The starting design is a nanobody modelled against a bacterial C_GCAxxG_C_C family protein. All structures and binding effects described here are computer predictions, not measurements.

Target sequence: MLKEYIKNGFGIEEDFSCSETILYGANEVWNLGLDQNALKMSAGLSAGCYTDNICGALSAGSMVLSRLYIKERAHENDYNKGLVKELIEGFRQNMGSELCAPLKTNYRTEEEKCRSVIIAAAGVLDQIIEREGLPEGD

Starting nanobody, numbered sequentially rather than by an antibody scheme: QVQLVESGGGLVQAGGSLRLSCAASGFISSRNLMAWFRRAPGKEREFVAAIVLSRDFAFYTDSVKGRFTISRDHAKNTVSLQMNSLRPEDTAVYYCATNSVGRGFAYWGQGTRVTVSA

Co-folded model of the target and the binder:
Amino acid sequence: MLKEYIKNGFGIEEDFSCSETILYGANEVWNLGLDQNALKMSAGLSAGCYTDNICGALSAGSMVLSRLYIKERAHENDYNKGLVKELIEGFRQNMGSELCAPLKTNYRTEEEKCRSVIIAAAGVLDQIIEREGLPEGD
Amino acid sequence: QVQLVESGGGLVQAGGSLRLSCAASGFISSRNLMAWFRRAPGKEREFVAAIVLSRDFAFYTDSVKGRFTISRDHAKNTVSLQMNSLRPEDTAVYYCATNSVGRGFAYWGQGTRVTVSA
Repeated sequence: MLKEYIKNGFGIEEDFSCSETILYGANEVWNLGLDQNALKMSAGLSAGCYTDNICGALSAGSMVLSRLYIKERAHENDYNKGLVKELIEGFRQNMGSELCAPLKTNYRTEEEKCRSVIIAAAGVLDQIIEREGLPEGD
Repeated sequence: QVQLVESGGGLVQAGGSLRLSCAASGFISSRNLMAWFRRAPGKEREFVAAIVLSRDFAFYTDSVKGRFTISRDHAKNTVSLQMNSLRPEDTAVYYCATNSVGRGFAYWGQGTRVTVSA
């Protein structure tokens, strides 16, 4: 579902980065209840934290999984850790790397920028969430 | 409490059209998305179309884009799915759904059957 939202143009008119597209889009399609102060934290994850490190779409995807499947802390159990690993590994299998530098080289175009990368990350995220189901609430 | 009631399903020949409606009642201030899903015999439920209420932004799965149109009637508090150029693979039970904060799709209709004959 998030994949389709992005494929249909979400984030283009808003001028969102890869990380912002994932987090803002996920907040709307899964109704995460994130306010603007939480949402804007994704800005720094853009372009691999502006160093071409890990893809911002994956970093934001990890935030989405944590919002859904963590109660209080990272070390409370291994469930969310397993899901985050699946996101990164599934994306790497599909795209060849989790890093912005190779991803830009292989997939970025002048017309589409990195939209295919963002869509691929959203696709893996969709599969995980559809399988695991949304929590019944707080 | 939100209640969702679908209508408009039926039998139609391939190439034909149907219009589904979803009537929503109850408190809606926490909703941001109205969506249609479908379940074909022997398959998992799949996303079809949605509208983001705060933006009036519609989006679709690839297999229905250009054939299906989701729309909202603010006055009647309804969401409709216009289905054109129907194919046998569109045969399914169609469900209307909406989200609530922190719960995703917490409210579902009972579904309406659509059968597309060859």

The binder's Leu33, Phe47, Phe59 and Phe105 gather around target Met1. Its CDR2 lies along the adjoining helix, where Val52, Phe57 and Phe59 meet target Tyr5. Binder Arg55 forms salt bridges with target Glu14 and Glu28, and binder Asp62 with target Lys7, while CDR1 and CDR3 converge on the target loop carrying Asn31.

Binder Ser100, in CDR3, hydrogen-bonds through its backbone to target Asn31. Would you rate Ser100Arg as positive, negative or null for predicted affinity? Null, most likely, so the starting design remains the parent sequence. Arginine only grazes target Trp30 and Asn31, apparently finding no partner for its charge.

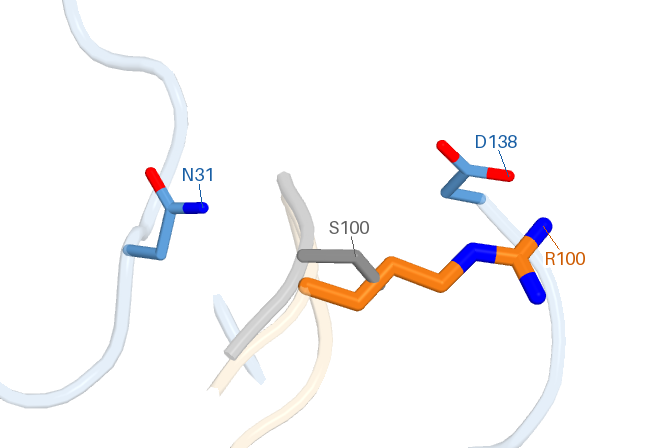
Ser100Arg, with the old side chain in gray, the new one in orange, and target Asn31 and Asp138 in blue. Each close-up shows one of several predicted models, with close polar atoms joined by dashes; the discussion ignores those that don't recur across predictions.

Next door, binder Val101 rests against target Asn31. Is the interaction likely to be reinforced by Val101Glu? No, it is predicted to stay much as it is, and valine remains. Glutamate lies against target Gly33, binder Asn99 gains a hydrogen bond to the target's Glu28 backbone, and binder Leu33 loses target Met1. These changes may cancel.

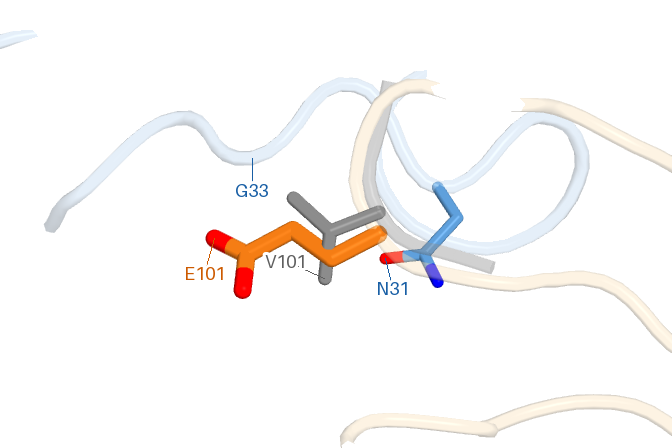
Val101Glu beside target Asn31 and Gly33.

Binder Phe59 touches target Met1, Glu4, Tyr5 and Asn8, and binder Phe105 shares Met1. Would Phe59Ile + Phe105Trp make a stronger or a weaker candidate? Far weaker, the prediction suggests, and both are dropped. The variant cannot be placed reliably on the target, and neither mutation can be blamed separately.

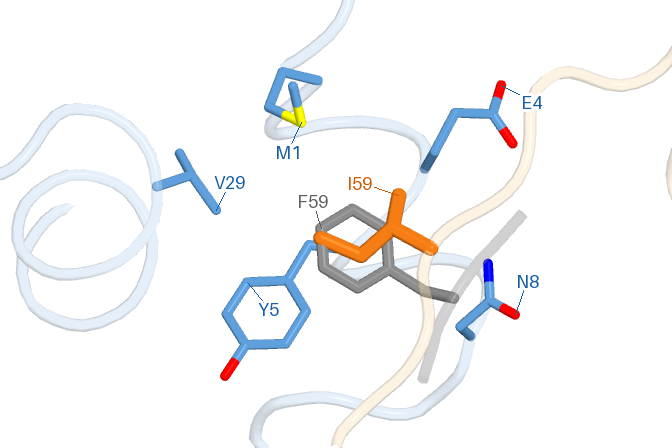
Phe59Ile with target Met1, Glu4, Tyr5, Asn8 and Val29.

How would you rate Phe59Asn alone, which replaces that same ring against the target's first helix? Strongly negative for predicted affinity, so Phe59 stays. No dependable binding arrangement emerges. A small polar amide probably cannot cover the surface that the ring buries.

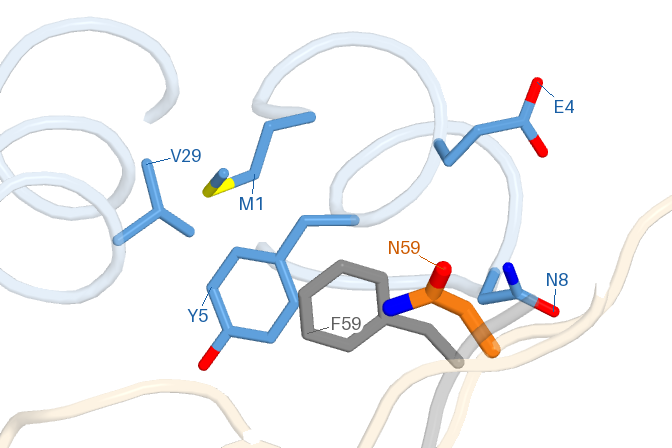
Phe59Asn with target Met1, Glu4, Tyr5, Asn8 and Val29.

Binder Val52 meets target Tyr5, and binder Asn99 meets target Asn31. Is Val52Trp + Asn99His likely to reinforce the interaction? No, it is predicted to undermine it badly, and the parent sequence stands. The complex is too uncertain for contacts to be read. Tryptophan may crowd the helix, but histidine could also be responsible.

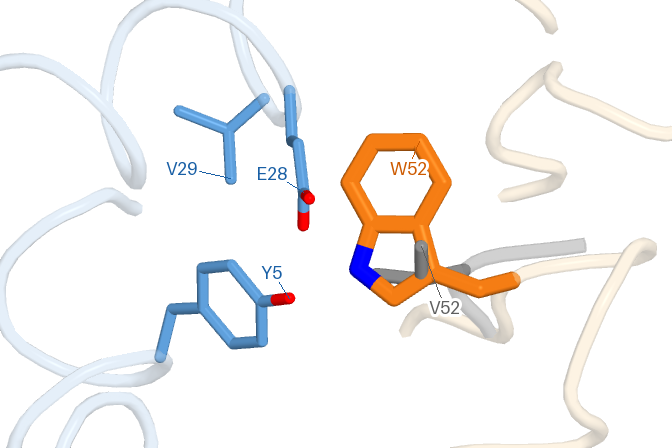
Val52Trp, laid onto the earlier design's pose, with target Tyr5, Glu28 and Val29.

In CDR3, Asn99 leans on target Asn31 and Phe105 on target Met1. Would Asn99Thr + Phe105Leu be a stronger or a weaker candidate? Stronger, it seems from the model, and this becomes the parent sequence. Both new residues keep the old partners and add target Trp30. Binder Phe37 reaches target Glu130, although binder Phe59 and Tyr60 lose target Asn8. The pair plausibly fits more closely around the tryptophan.

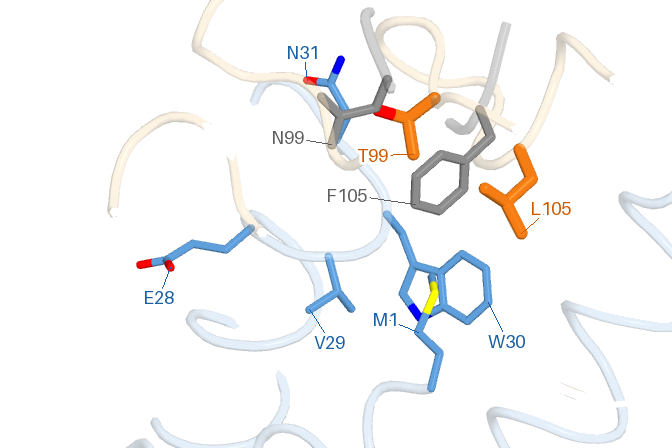
Asn99Thr + Phe105Leu with target Met1, Glu28, Val29, Trp30 and Asn31.

Binder Phe59 now covers target Met1, Glu4 and Tyr5. Is Phe59Met positive, negative or null for predicted affinity? Strongly negative, most likely, and it is discarded. Methionine touches the same residues, so the contacts alone do not explain the loss. A flat, rigid ring may fill this site in a way that a flexible hydrophobic chain cannot.

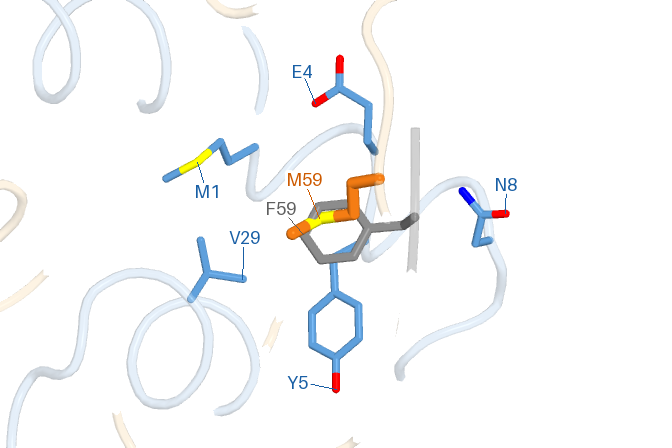
Phe59Met against target Met1, Glu4, Tyr5, Asn8 and Val29.

In CDR2, Val52 still sits against target Tyr5. Is the interaction likely to be reinforced by Val52Leu? Yes, the predicted gain is large, and leucine joins the parent sequence. It keeps the Tyr5 contact, while binder Asn32 comes against target Asn31. One extra carbon probably fills spare room beside the tyrosine without the bulk of tryptophan.

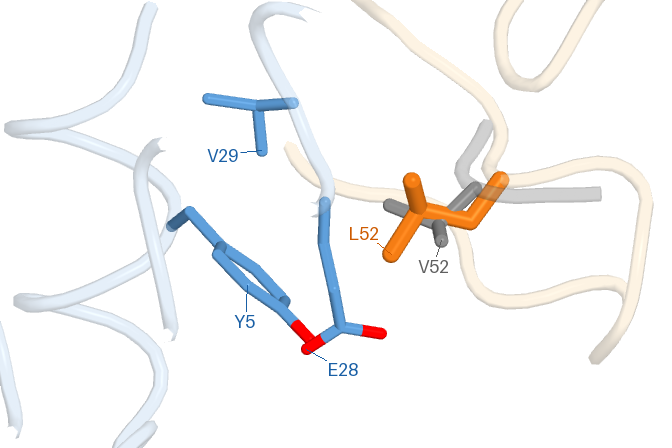
Val52Leu beside target Tyr5, Glu28 and Val29.

Binder Thr99 lies against target Trp30 and Asn31 and hydrogen-bonds to the latter. Would Thr99Arg bind more strongly or more weakly? Far more weakly, by prediction, so threonine stays. Arginine keeps both neighbours and bonds to the target's Glu28 backbone, but the nanobody shifts. It regains target Asn8 while losing CDR1 contacts with target Asn31 and a framework contact with target Glu130. Accommodating the long side chain seems to unsettle the wider interface.

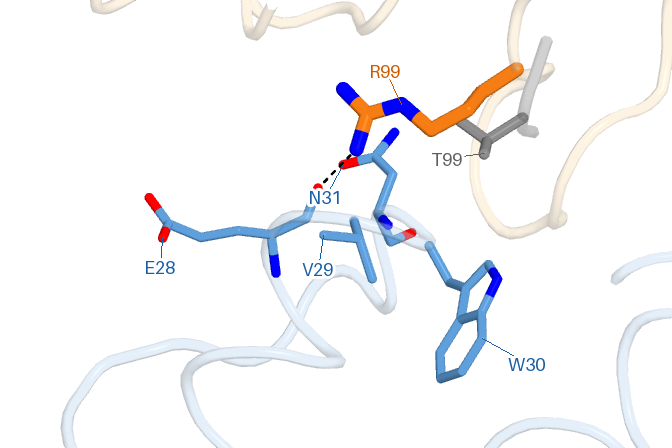
Thr99Arg with target Glu28, Val29, Trp30 and Asn31.

Binder Asn32 touches target Asn31, whereas binder Ala58 has no lasting partner on the target. How does Asn32Gln + Ala58Tyr rate for predicted affinity? Strongly negative, and neither is kept. Glutamine only brushes Asn31, and binder Ser30, Leu33 and Phe47 lose their respective contacts with target Asn31, Val29 and Glu4. Either larger side chain might disturb how the loops sit.

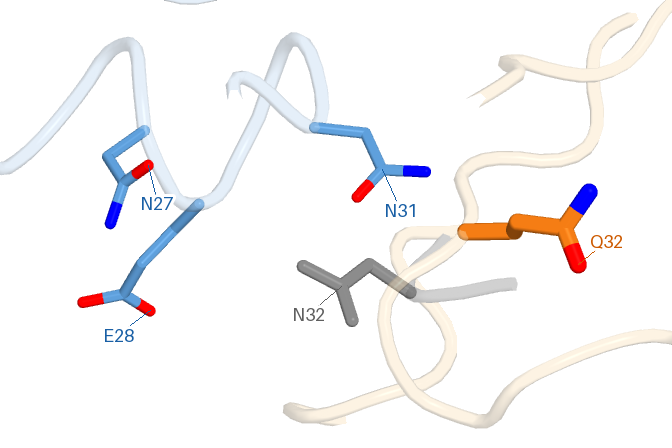
Asn32Gln near target Asn27, Glu28 and Asn31.

In CDR1, the backbone of Ser30 hydrogen-bonds to target Asn31. Is Ser30Thr likely to reinforce binding? No, the model leaves it about as it is, and serine remains. Threonine makes the same bond, which is reasonable for an interaction that does not use the side chain.

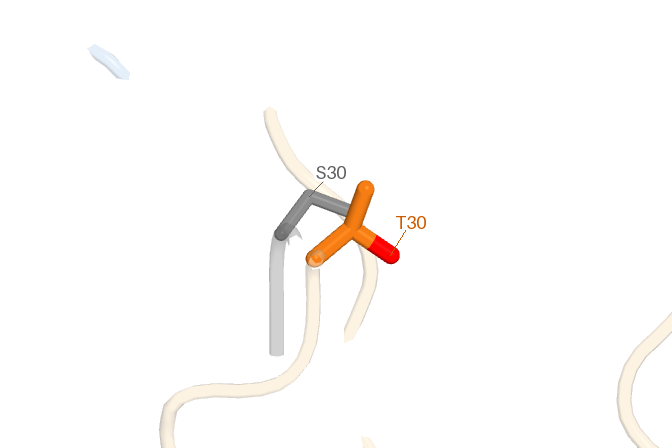
Ser30Thr, with no target residue close enough to be drawn.

Would Asn32Ser, shortening the CDR1 residue that rests on target Asn31, give a stronger or a weaker candidate? Stronger, the prediction suggests, and it is carried forward. Serine scarcely reaches Asn31, which also loses its hydrogen bonds to binder Ser30 and Thr99 and its packing with binder Val101. Meanwhile, binder Phe37 and Leu105 gain contact with target Met1. A smaller residue may let the nanobody settle toward hydrophobic packing worth more than those polar contacts.

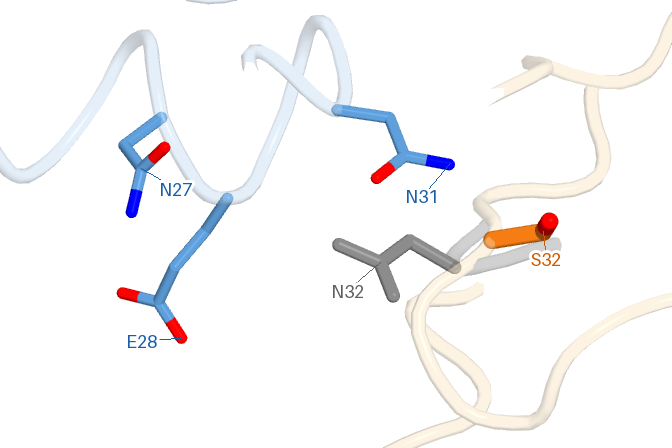
Asn32Ser near target Asn27, Glu28 and Asn31.

Binder Val101 now only skims target Asn31, Leu32 and Gly33, as binder Arg103 does target Asn31 and Leu68. Is Val101Pro + Arg103Tyr positive, negative or null? Strongly negative for predicted affinity, so the parent sequence stands. Proline meets Asn31, tyrosine grazes Leu68, and binder Ser32 bonds to Asn31, but binder Leu52 loses a contact with target Glu28. Proline may constrain CDR3 unfavorably, though its effect is not isolated.

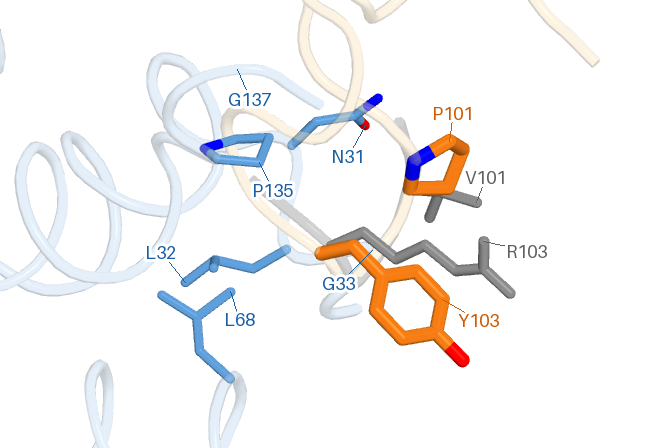
Val101Pro + Arg103Tyr with target Asn31, Leu32, Gly33, Leu68, Pro135 and Gly137.

Binder Leu105 nestles against target Met1 and Trp30. Is the interaction likely to be reinforced by Leu105Arg? No, it is predicted to be greatly undermined, and leucine stays. Arginine lies instead along the target's tail, Glu136 to Asp138, forming a salt bridge with Asp138. Nearby CDR3 residues gain contacts, but binder Phe37 loses Met1 and binder Gly102 loses its backbone bond to target Asn31. The salt bridge apparently cannot repay the abandoned hydrophobic patch.

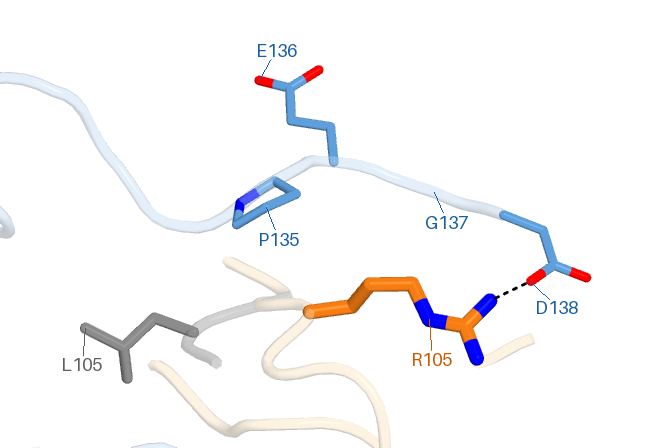
Leu105Arg, with the old binder laid onto the new pose, beside target Pro135 to Asp138.

Would the reversion Thr99Asn, at the binder position touching target Trp30 and Asn31, be stronger or weaker? Much weaker in the prediction, so threonine is retained. Asparagine keeps both contacts and bonds to the target's Val29 backbone, yet binder Leu52 loses target Glu28 and binder Leu105 loses Trp30. Threonine thus matters in its own right here, perhaps because its compact, branched shape helps both leucines sit closely.

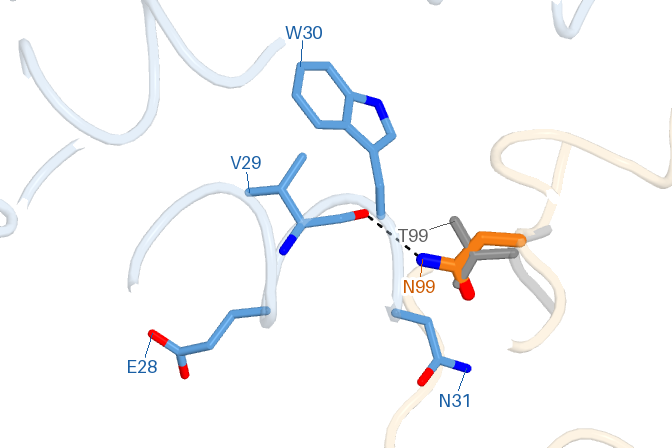
Thr99Asn with target Glu28, Val29, Trp30 and Asn31.

Binder Leu52 spans target Tyr5 and Glu28, while binder Val101 lightly brushes the target's Asn31 loop. How would you rate Leu52Val + Val101Pro for predicted affinity? Strongly negative, most likely, and both are rejected. Valine keeps only Tyr5 and proline hardly reaches Asn31, although binder Arg55 gains packing with Glu28 and binder Gly104 a backbone bond to target Trp30. The loss fits leucine's earlier benefit, but proline may contribute.

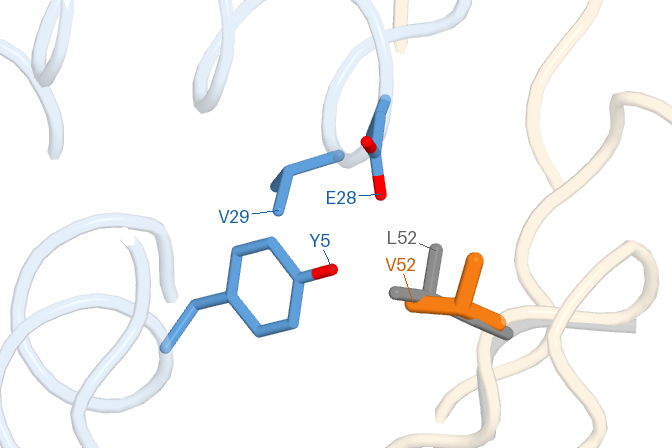
Leu52Val beside target Tyr5, Glu28 and Val29.

Is binding likely to be reinforced by Leu105Ile, which moves the branch in the side chain facing target Met1 and Trp30? No, it is predicted to weaken, and the parent sequence is unchanged. Isoleucine keeps both partners, and binder Gly104 adds a backbone bond to Trp30. The contacts offer no clear explanation, though branching nearer the backbone may fit less snugly.

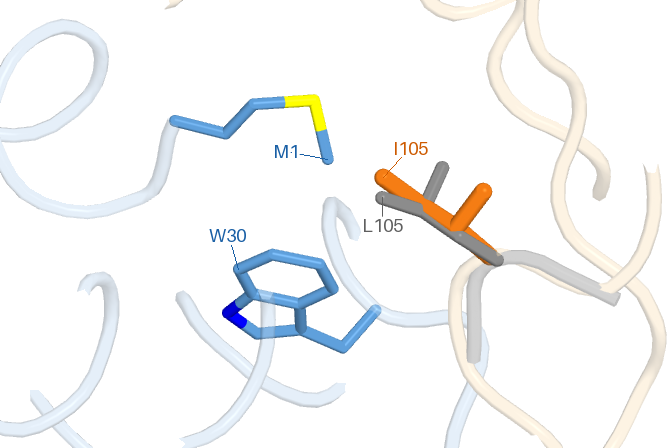
Leu105Ile against target Met1 and Trp30.

Would Leu105Asp, putting an acid where leucine meets target Met1 and Trp30, be a stronger or a weaker candidate? Far weaker, it seems from the model, and it is not kept. Aspartate moves to target Glu136 and Gly137, bonding to the latter's backbone. Binder Phe59 regains target Asn8, but binder Phe37 loses Met1 and binder Gly102 its bond to target Asn31. Either charge appears ill suited to this nonpolar patch.

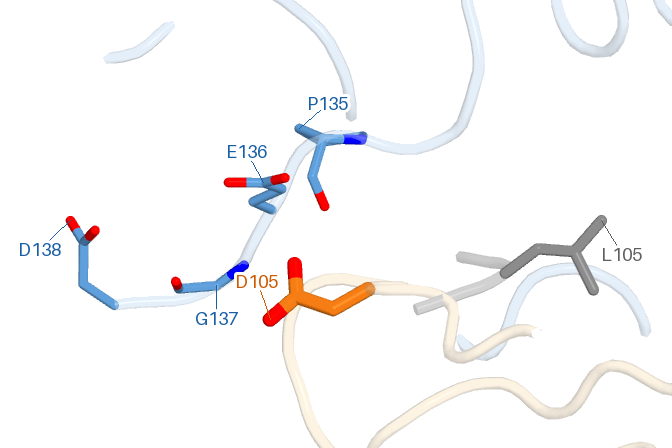
Leu105Asp, with the old binder laid onto the new pose, beside target Pro135 to Asp138.

The best design overall carries Asn32Ser + Val52Leu + Asn99Thr + Phe105Leu. It is predicted to bind far better than the starting design, and its interface is modelled with confidence.

Final sequence: QVQLVESGGGLVQAGGSLRLSCAASGFISSRSLMAWFRRAPGKEREFVAAILLSRDFAFYTDSVKGRFTISRDHAKNTVSLQMNSLRPEDTAVYYCATTSVGRGLAYWGQGTRVTVSA

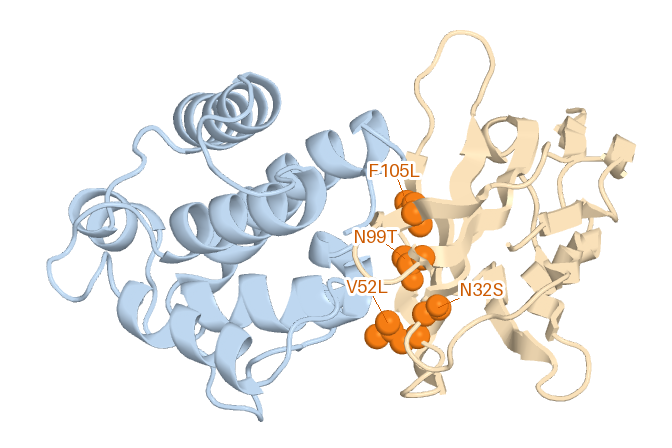
The whole final complex, with the target in pale blue, the binder in pale orange, and side chains that differ from the start as orange spheres.

What, then, does this target want from a binder? The predictions favor closely fitted hydrophobic cover over target Met1, Tyr5 and Trp30. On the binder, that means an aromatic phenylalanine at 59 and leucines at 52 and 105, with compact threonine at 99 and small serine at 32. Binder Leu33, Phe37, Phe47 and Phe57 complete the cover. Around it, binder Arg55 and Asp62 pair with target Glu28 and Lys7, and binder Gly102 bonds backbone to backbone with target Asn31, though none of these supporting residues is tested by mutation.

Binder positions 30, 100 and 101 each tolerate a substitution without gain. The predictions disfavor losing the ring at 59, putting a charge or isoleucine at 105, and placing arginine or asparagine at 99. Tryptophan at 52 and proline at 101 are suspect, although seen only alongside other mutations. Above all, they favor preserving the fit against the target's hydrophobic residues over adding a hydrogen bond or salt bridge at its expense.